The site on this bacterial hemerythrin-like domain-containing protein posed a problem of mixed chemistry: its largely helical surface set aliphatic and aromatic side chains beside histidines and acids. The starting binder had 64 residues and two helices.

Target: MALIQWKDDFSVQVKAFDTHHKRLIDLINGLHDSMLTGKHQETLGKTLKELHDYTRYHFGEEERLMTQHGFEGYRAHKLQHDNFVAKVQECIRKYETSRLTMTIDIMNFLRDWLKDHIFGTDKRYSGFFGSRGVA

Starting binder: MSAREARKLALMIAQKAMESDFDMVIELRRLEARRRGEDPEEAVRELERRKARMREDFMELLRQ

Predicted starting complex, target first:
Amino acid sequence: MALIQWKDDFSVQVKAFDTHHKRLIDLINGLHDSMLTGKHQETLGKTLKELHDYTRYHFGEEERLMTQHGFEGYRAHKLQHDNFVAKVQECIRKYETSRLTMTIDIMNFLRDWLKDHIFGTDKRYSGFFGSRGVA
Amino acid sequence: MSAREARKLALMIAQKAMESDFDMVIELRRLEARRRGEDPEEAVRELERRKARMREDFMELLRQ
């Protein structure tokens, strides 16, 4: 059973991006299946590197479209993208050089960083529920 | 790194990438609506709903 099944709600209504996101979901489902079968960390390391490389490519395409259309916020987005890619790359490098010691520290750092960036939008969740109730 | 922790990292990477694309498409649709003289917030309402539902799904998976 797949961890994530594609839903129409996942579509950003841009075919190229939807295709990229389906590939991302397939990679995550593959990682999840390897965990269920007890495969070793070599598979995990490869999957994380593929996800990182894909994310760098994808952010690059977003930045290209932002500059092509003169999107006013592109510099702030680029800085955010560059910081995220650099943090993921650093975490992968630490994982490769010190698997026991740095793995727990890296995961805690990424979880806390992402939590601050994702869950800092509690107001948007409240508005989201209200909007769905009105509709 | 444990398998559970690796799963969480992969989910967080995917969610961030998808959320970033939602944000970009939403802003482009707002710009398009303004250019046409249409209400930009109405033009993006469905995409905002999809983004929120996507975020809810990933948050639930991350709690497991």
């Amino acid at each position: 059973m797949a961890l994530i099944q594609w839903k129409d709600d996942f579509s950003v209504q841009v075919k190229a991006f939807d295709t990229h996101h389906k590939r991302l979901i397939d990679l995550i489902n593959g990682l999840h299946d390897s965990m269920l079968t007890g495969k070793h960390q070599e598979t995990l390391g490869k999957t994380l590197k593929e996800l990182h490389d894909y994310t760098r490519y994808h952010f690059g395409e977003e930045e290209r479209l932002m500059t092509q259309h003169g999107f006013e916020g592109y510099r702030a987005h680029k800085l955010q993208h560059d910081n995220f890619v650099a943090k993921v790359q650093e975490c992968i490098r630490k994982y490769e050089t010190s698997r026991l010691t740095m793995t727990i520290d890296i995961m805690n750092f990424l979880r806390d960083w992402l939590k601050d960036h994702i869950f800092g939008t509690d107001k948007r969740y409240s508005g989201f529920f209200g909007s769905r109730g009105v509709a | 790194m444990s398998a559970r922790e690796a799963r969480k990292l992969a989910l967080m990477i995917a969610q961030k990438a998808m959320e970033s694309d939602f944000d970009m498409v939403i802003e482009l649709r707002r710009l398009e609506a303004r250019r046409r003289g249409e209400d930009p917030e109405e033009a993006v309402r469905e995409l905002e709903r999809r983004k929120a539902r996507m975020r809810e799904d990933f948050m639930e998976l991350l709690r497991q």

All structures were modeled, so every effect on binding is a prediction rather than a measurement. Each step was compared with the baseline, the best design up to that point.

Step 1, S2→P/L28→N/L31→A/L47→F, was predicted to bind far worse than the baseline. No reliable pose emerged. Binder L28 on helix 1 had rested against target H69, and L47 on helix 2 against target V12 and Q13, but no single swap could be blamed.

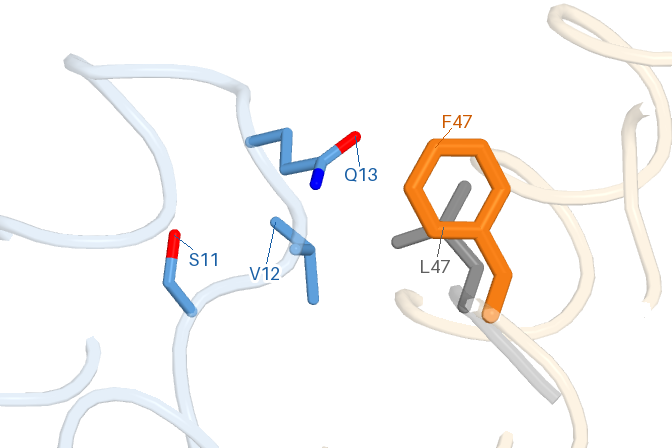
L47→F overlaid on the baseline pose near target S11, V12 and Q13, with the old side chain gray, the new orange and target residues blue. Each close-up shows one of several predicted models, with close polar atoms joined by dashes; some don't hold up in repeat predictions, and the text doesn't count them.

Step 2 examined L31→E, which diminished predicted binding. The leucine had grazed target F71, whereas glutamate found no stable partner. A charge may have suited this aromatic edge poorly, although the lost contact was marginal.

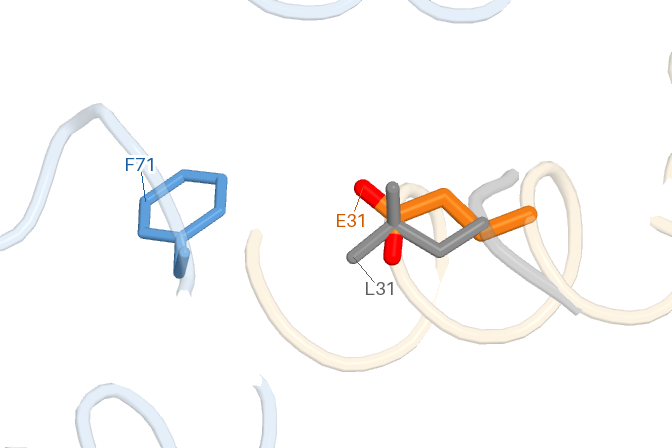
L31→E beside target F71.

In step 3, the computed affinity of S2→Q/A3→L/M18→H/V25→W trailed far behind the baseline, and its placement was uncertain. Binder A3 had touched target M35, M18 target F10 and H21, and V25 target V12, V14 and F17. Tryptophan may have crowded that last patch, but it was not tested alone.

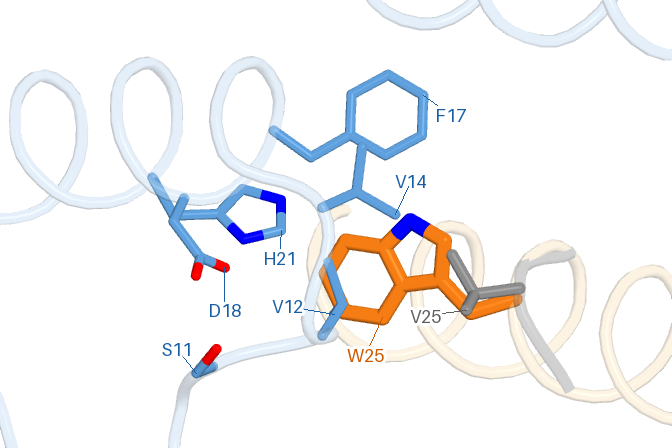
V25→W overlaid on the baseline pose near target V12, V14 and F17.

In step 4, S20→D/M24→I/V25→A/L61→I yielded a binder predicted to grip less firmly. Binder S20 had hydrogen-bonded to target E62 and H81; aspartate lost both bonds and put like charge near E62. Binder I24 traded target L65 for M66, A25 retained only target V12, and I61 lost target I4. Repulsion and thinner packing plausibly both contributed.

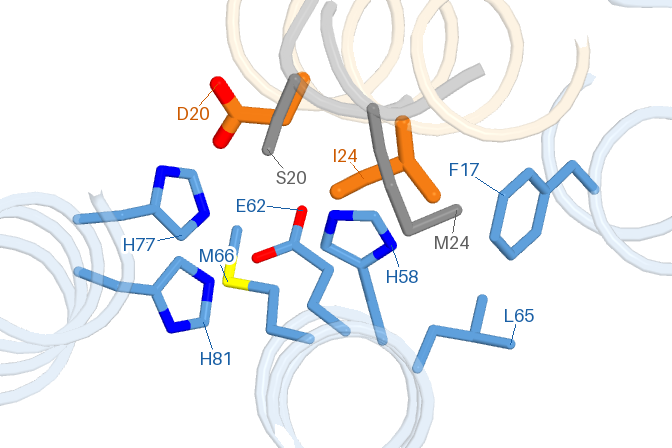
M24→I and S20→D near target F17, E62, L65, M66 and H81.

The step 5 variant, L28→M/D57→F, was predicted to bind more tightly and became the baseline. Binder M28 kept the contact with target H69. On helix 2, F57 gave up a salt bridge to target K7 but lay against target I4, K7 and F10. Nonpolar coverage may have outweighed the ion pair, though neither swap was isolated.

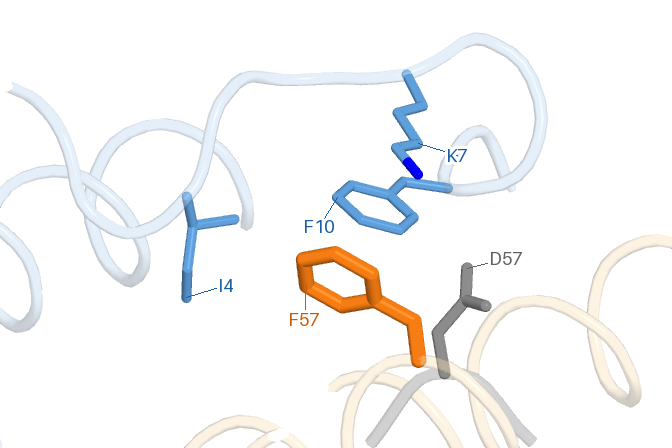
D57→F with target I4, K7 and F10.

According to the step 6 prediction, I13→T/A14→K/E41→D/L47→Q made the binder far worse at holding the target. No dependable pose remained. Binder I13 had met target T55, F84 and V88, A14 had brushed target L24 and I28, and L47 had covered target V12 and Q13. Added polarity at these largely nonpolar contacts was a possible cause.

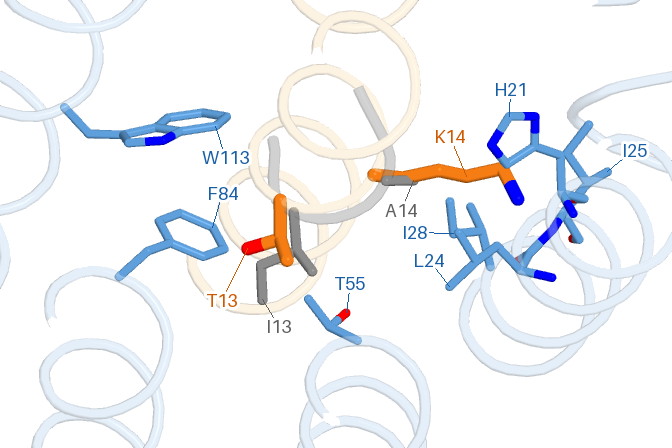
I13→T and A14→K overlaid on the baseline pose near target L24, I28, T55 and F84.

Step 7, L11→F/R34→L/E46→D/K51→F, was computed to be far worse, with no trustworthy placement. Of these binder residues, only L11 had made a substantial contact, with target I28. A rigid ring might have fitted badly there, but the cause was unresolved.

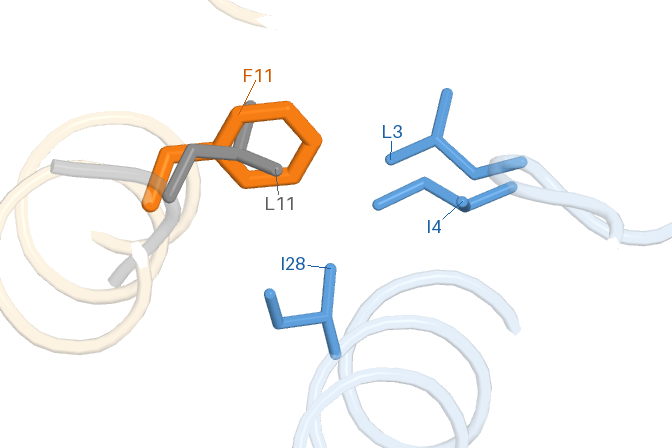
L11→F near target L3, I4 and I28.

Step 8 examined L31→E on the updated baseline, and predicted binding was again diminished. Neither side chain held a steady target contact, so local chemistry did not explain the result. The pose shifted, and binder M24 lost target M66.

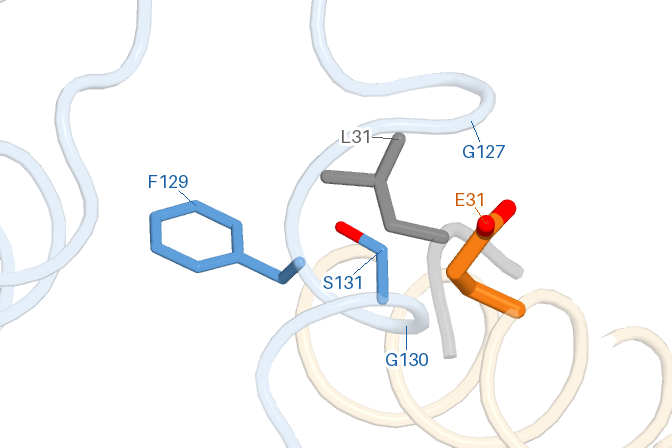
L31→E with target G127, F129, G130 and S131.

In step 9, the computed affinity of A14→G/M18→I/M59→W/L62→F exceeded the baseline's, and all four swaps were kept. Binder positions 59 and 62 on helix 2 had been disengaged; W59 now reached target L114, and F62 target L110, W113 and L114. Binder G14 still only skimmed the surface, while I18 kept target H21 but lost F10. The larger aromatics probably helped by reaching a hydrophobic patch, although they were not tested separately.

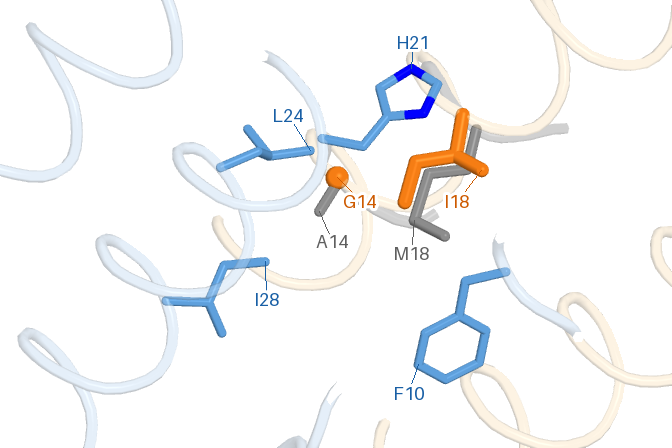
M18→I and A14→G near target F10, H21, L24 and I28.

In step 10, E5→Y yielded a binder predicted to grip more firmly, and it was carried forward. Near the start of helix 1, glutamate had hydrogen-bonded to target T103. Tyrosine instead bonded to the backbone of target C91 and nestled among target Y95, M102, I106, M107 and L110. A ring with a polar tip apparently suited this mostly nonpolar pocket.

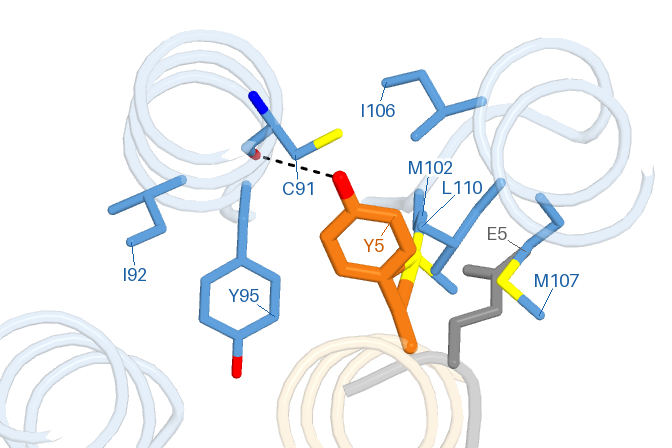
E5→Y among target C91, Y95, M102, I106, M107 and L110.

The step 11 variant, R30→K, was predicted to bind about as tightly as the baseline and was not adopted. The swap conserved charge at a helix 1 position where neither residue engaged the target.

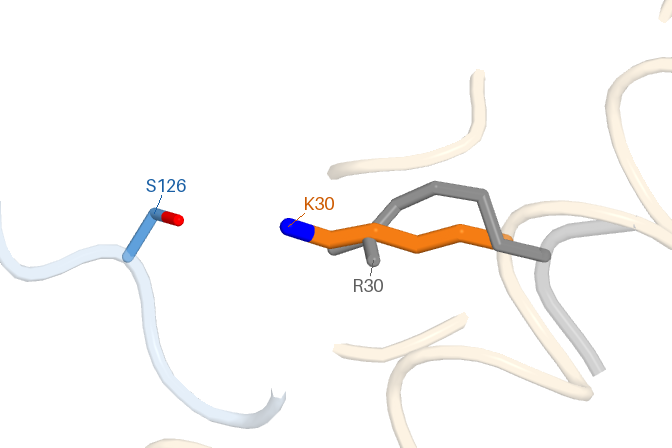
R30→K with target S126.

According to the step 12 prediction, Y5→K made the binder far worse at holding the target, and the pose became unreliable. Lysine removed the ring that had occupied the pocket around target C91 and M107. Because glutamate had been tolerated here earlier, ring loss alone seemed insufficient; positive charge may have been especially unwelcome.

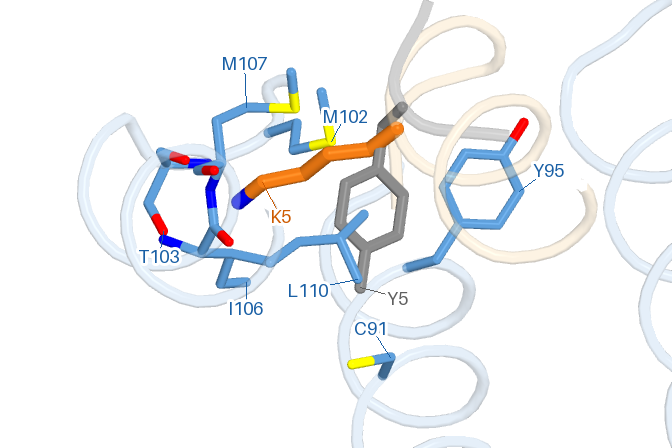
Y5→K overlaid on the baseline pose near target C91, Y95, M107 and L110.

Step 13, R55→L, was predicted to be far worse and gave no credible pose. This helix 2 arginine had lain against target I118 and hydrogen-bonded to its backbone. Leucine is shorter and has no side-chain donor, which suggested that a polar anchor had been lost.

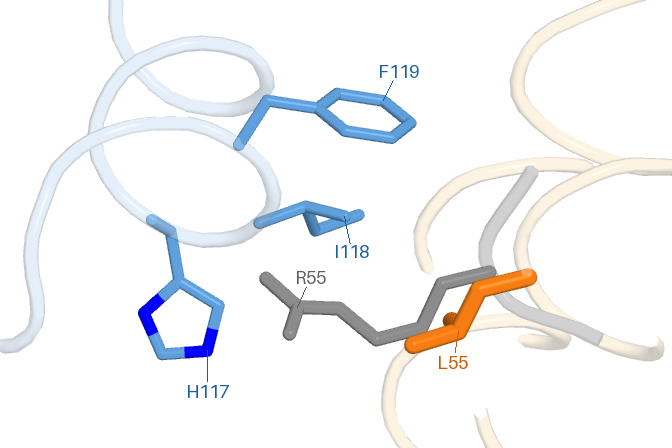
R55→L overlaid on the baseline pose near target H117, I118 and F119.

Step 14 examined R7→M/E19→Q/D21→N/R50→G, which enhanced predicted binding and became the baseline. Binder M7 extended its contacts from target M35 to L3, L31 and H32. Binder D21 had hydrogen-bonded to target H21 and H58 but sat close to the like-charged E62; N21 gave up the histidine bonds and bonded to E62. Binder Q19 was disengaged, and G50 lost backbone bonds to target D8 and S11. Wider packing and relieved repulsion plausibly outweighed these losses.

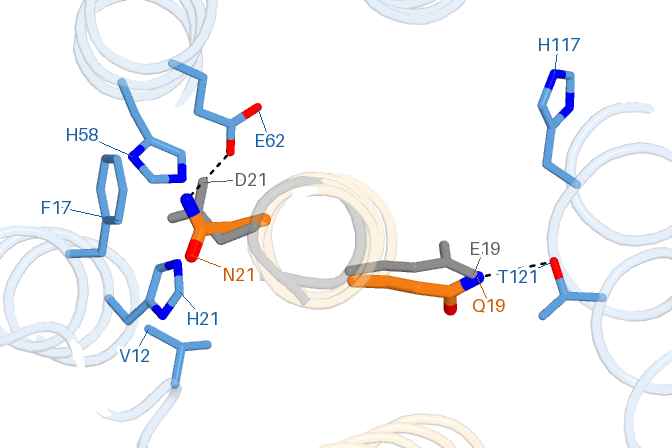
D21→N and E19→Q near target F17, H21, H58, E62 and H117.

In step 15, the computed affinity of Y5→F/E27→D/E46→R/M54→L fell far below the baseline's, without a secure pose. Binder Y5 had by then retained only target M107, E27 had hydrogen-bonded to target H77, and M54 had touched target F10. Removing the hydroxyl or shortening the acid may have mattered, but the effects could not be separated.

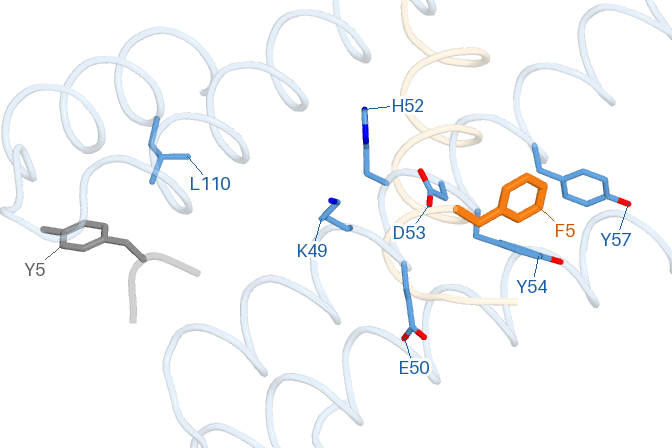
Y5→F overlaid on the baseline pose, with target H52, D53, Y54 and L110.

In step 16, M1→R/A17→N/N21→M/E48→S yielded a binder predicted to grip less firmly. Binder N17 left target F59 and hydrogen-bonded to target T55 and H58, while M21 added target V12 but held E62 only through a backbone bond. Binder I13 lost target T55 and F84, and E27 lost target H77. The new bonds apparently did not compensate.

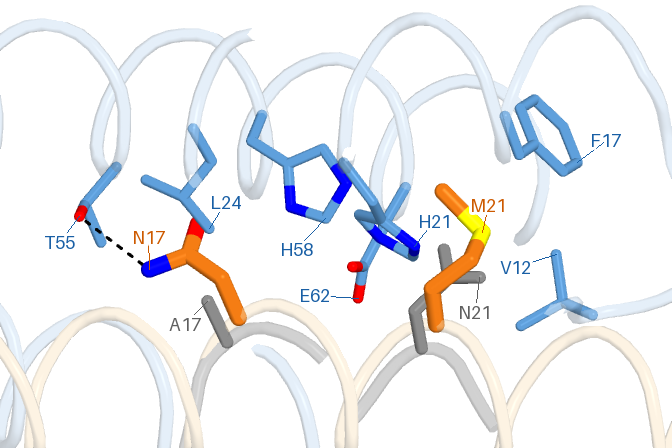
N21→M and A17→N near target V12, F17, T55, H58 and E62.

The step 17 variant, A17→V/F62→Y, was predicted to bind about as tightly as the baseline and was set aside. Binder V17 added target L24, T55 and H58 to its F59 contact, but I13 lost target T55, perhaps offsetting the gain. Binder Y62, like phenylalanine, rested on target L114.

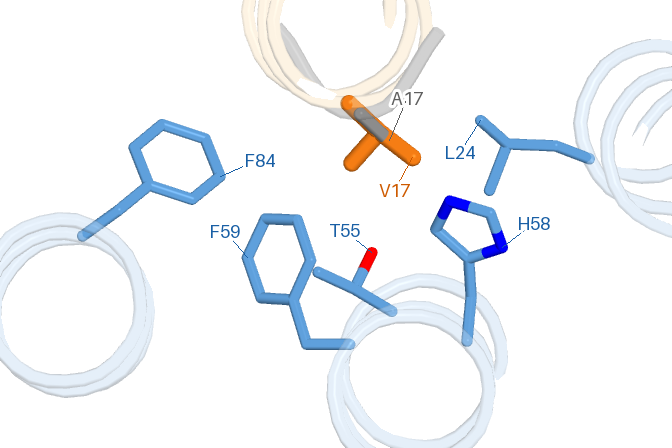
A17→V with target L24, T55, H58, F59 and F84.

According to the step 18 prediction, I18→L/E46→I left the binder no better or worse at holding the target, and the baseline stood. Binder L18 kept target H21 but lost I25, and position 46 grazed target Q13 with either side chain, consistent with little net change.

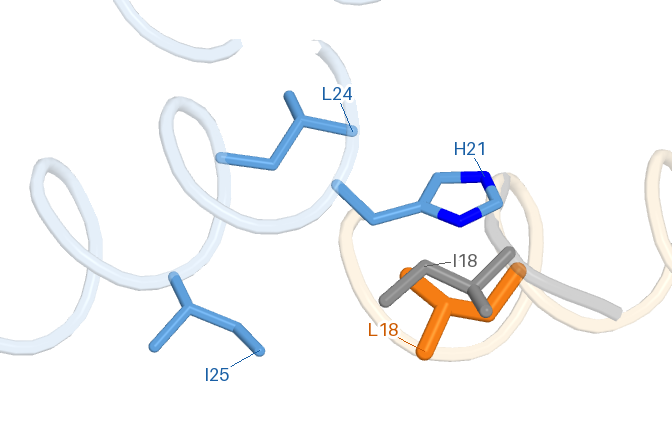
I18→L near target H21, L24 and I25.

The best design overall came from step 14 and included the swaps from steps 5, 9 and 10. It was predicted to bind far better than the start, with a confidently modeled interface.

Final binder: MSARYAMKLALMIGQKAIQSNFDMVIEMRRLEARRRGEDPEEAVRELERGKARMREFFWELFRQ

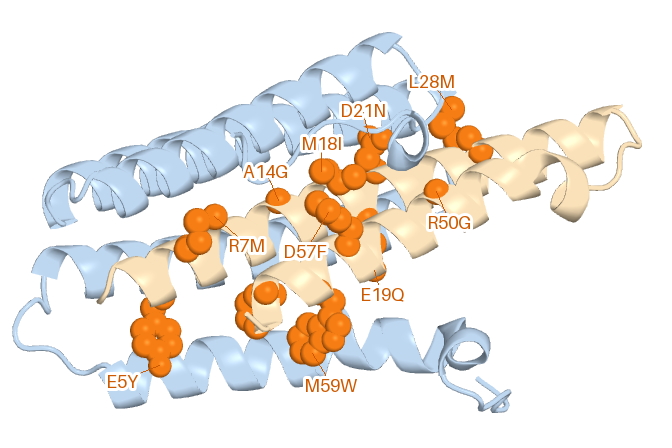
The final complex, with the target pale blue, the binder pale orange and side chains that differ from the start as orange spheres.

The predictions favored broad nonpolar coverage secured by selected polar groups. On binder helix 1, this meant M7 against target L31 and M35, I13 against target F84 and V88, and F22, M24 and V25 along target F10 to F17. On helix 2, it meant aromatics: F57 over target I4 and F10, and W59 and F62 against target L114. Beside target E62, neutral polar residues were favored at binder positions 20 and 21.

Single swaps gave the clearest support, favoring tyrosine at binder position 5 and arginine at 55, which finally formed a salt bridge with target D122. They argued against lysine at 5, glutamate at 31 and leucine at 55. Grouped swaps cautioned more tentatively against acids near target E62, polar residues at binder positions 13 and 14, and tryptophan or alanine at 25. Additional contacts did not by themselves ensure tighter predicted binding.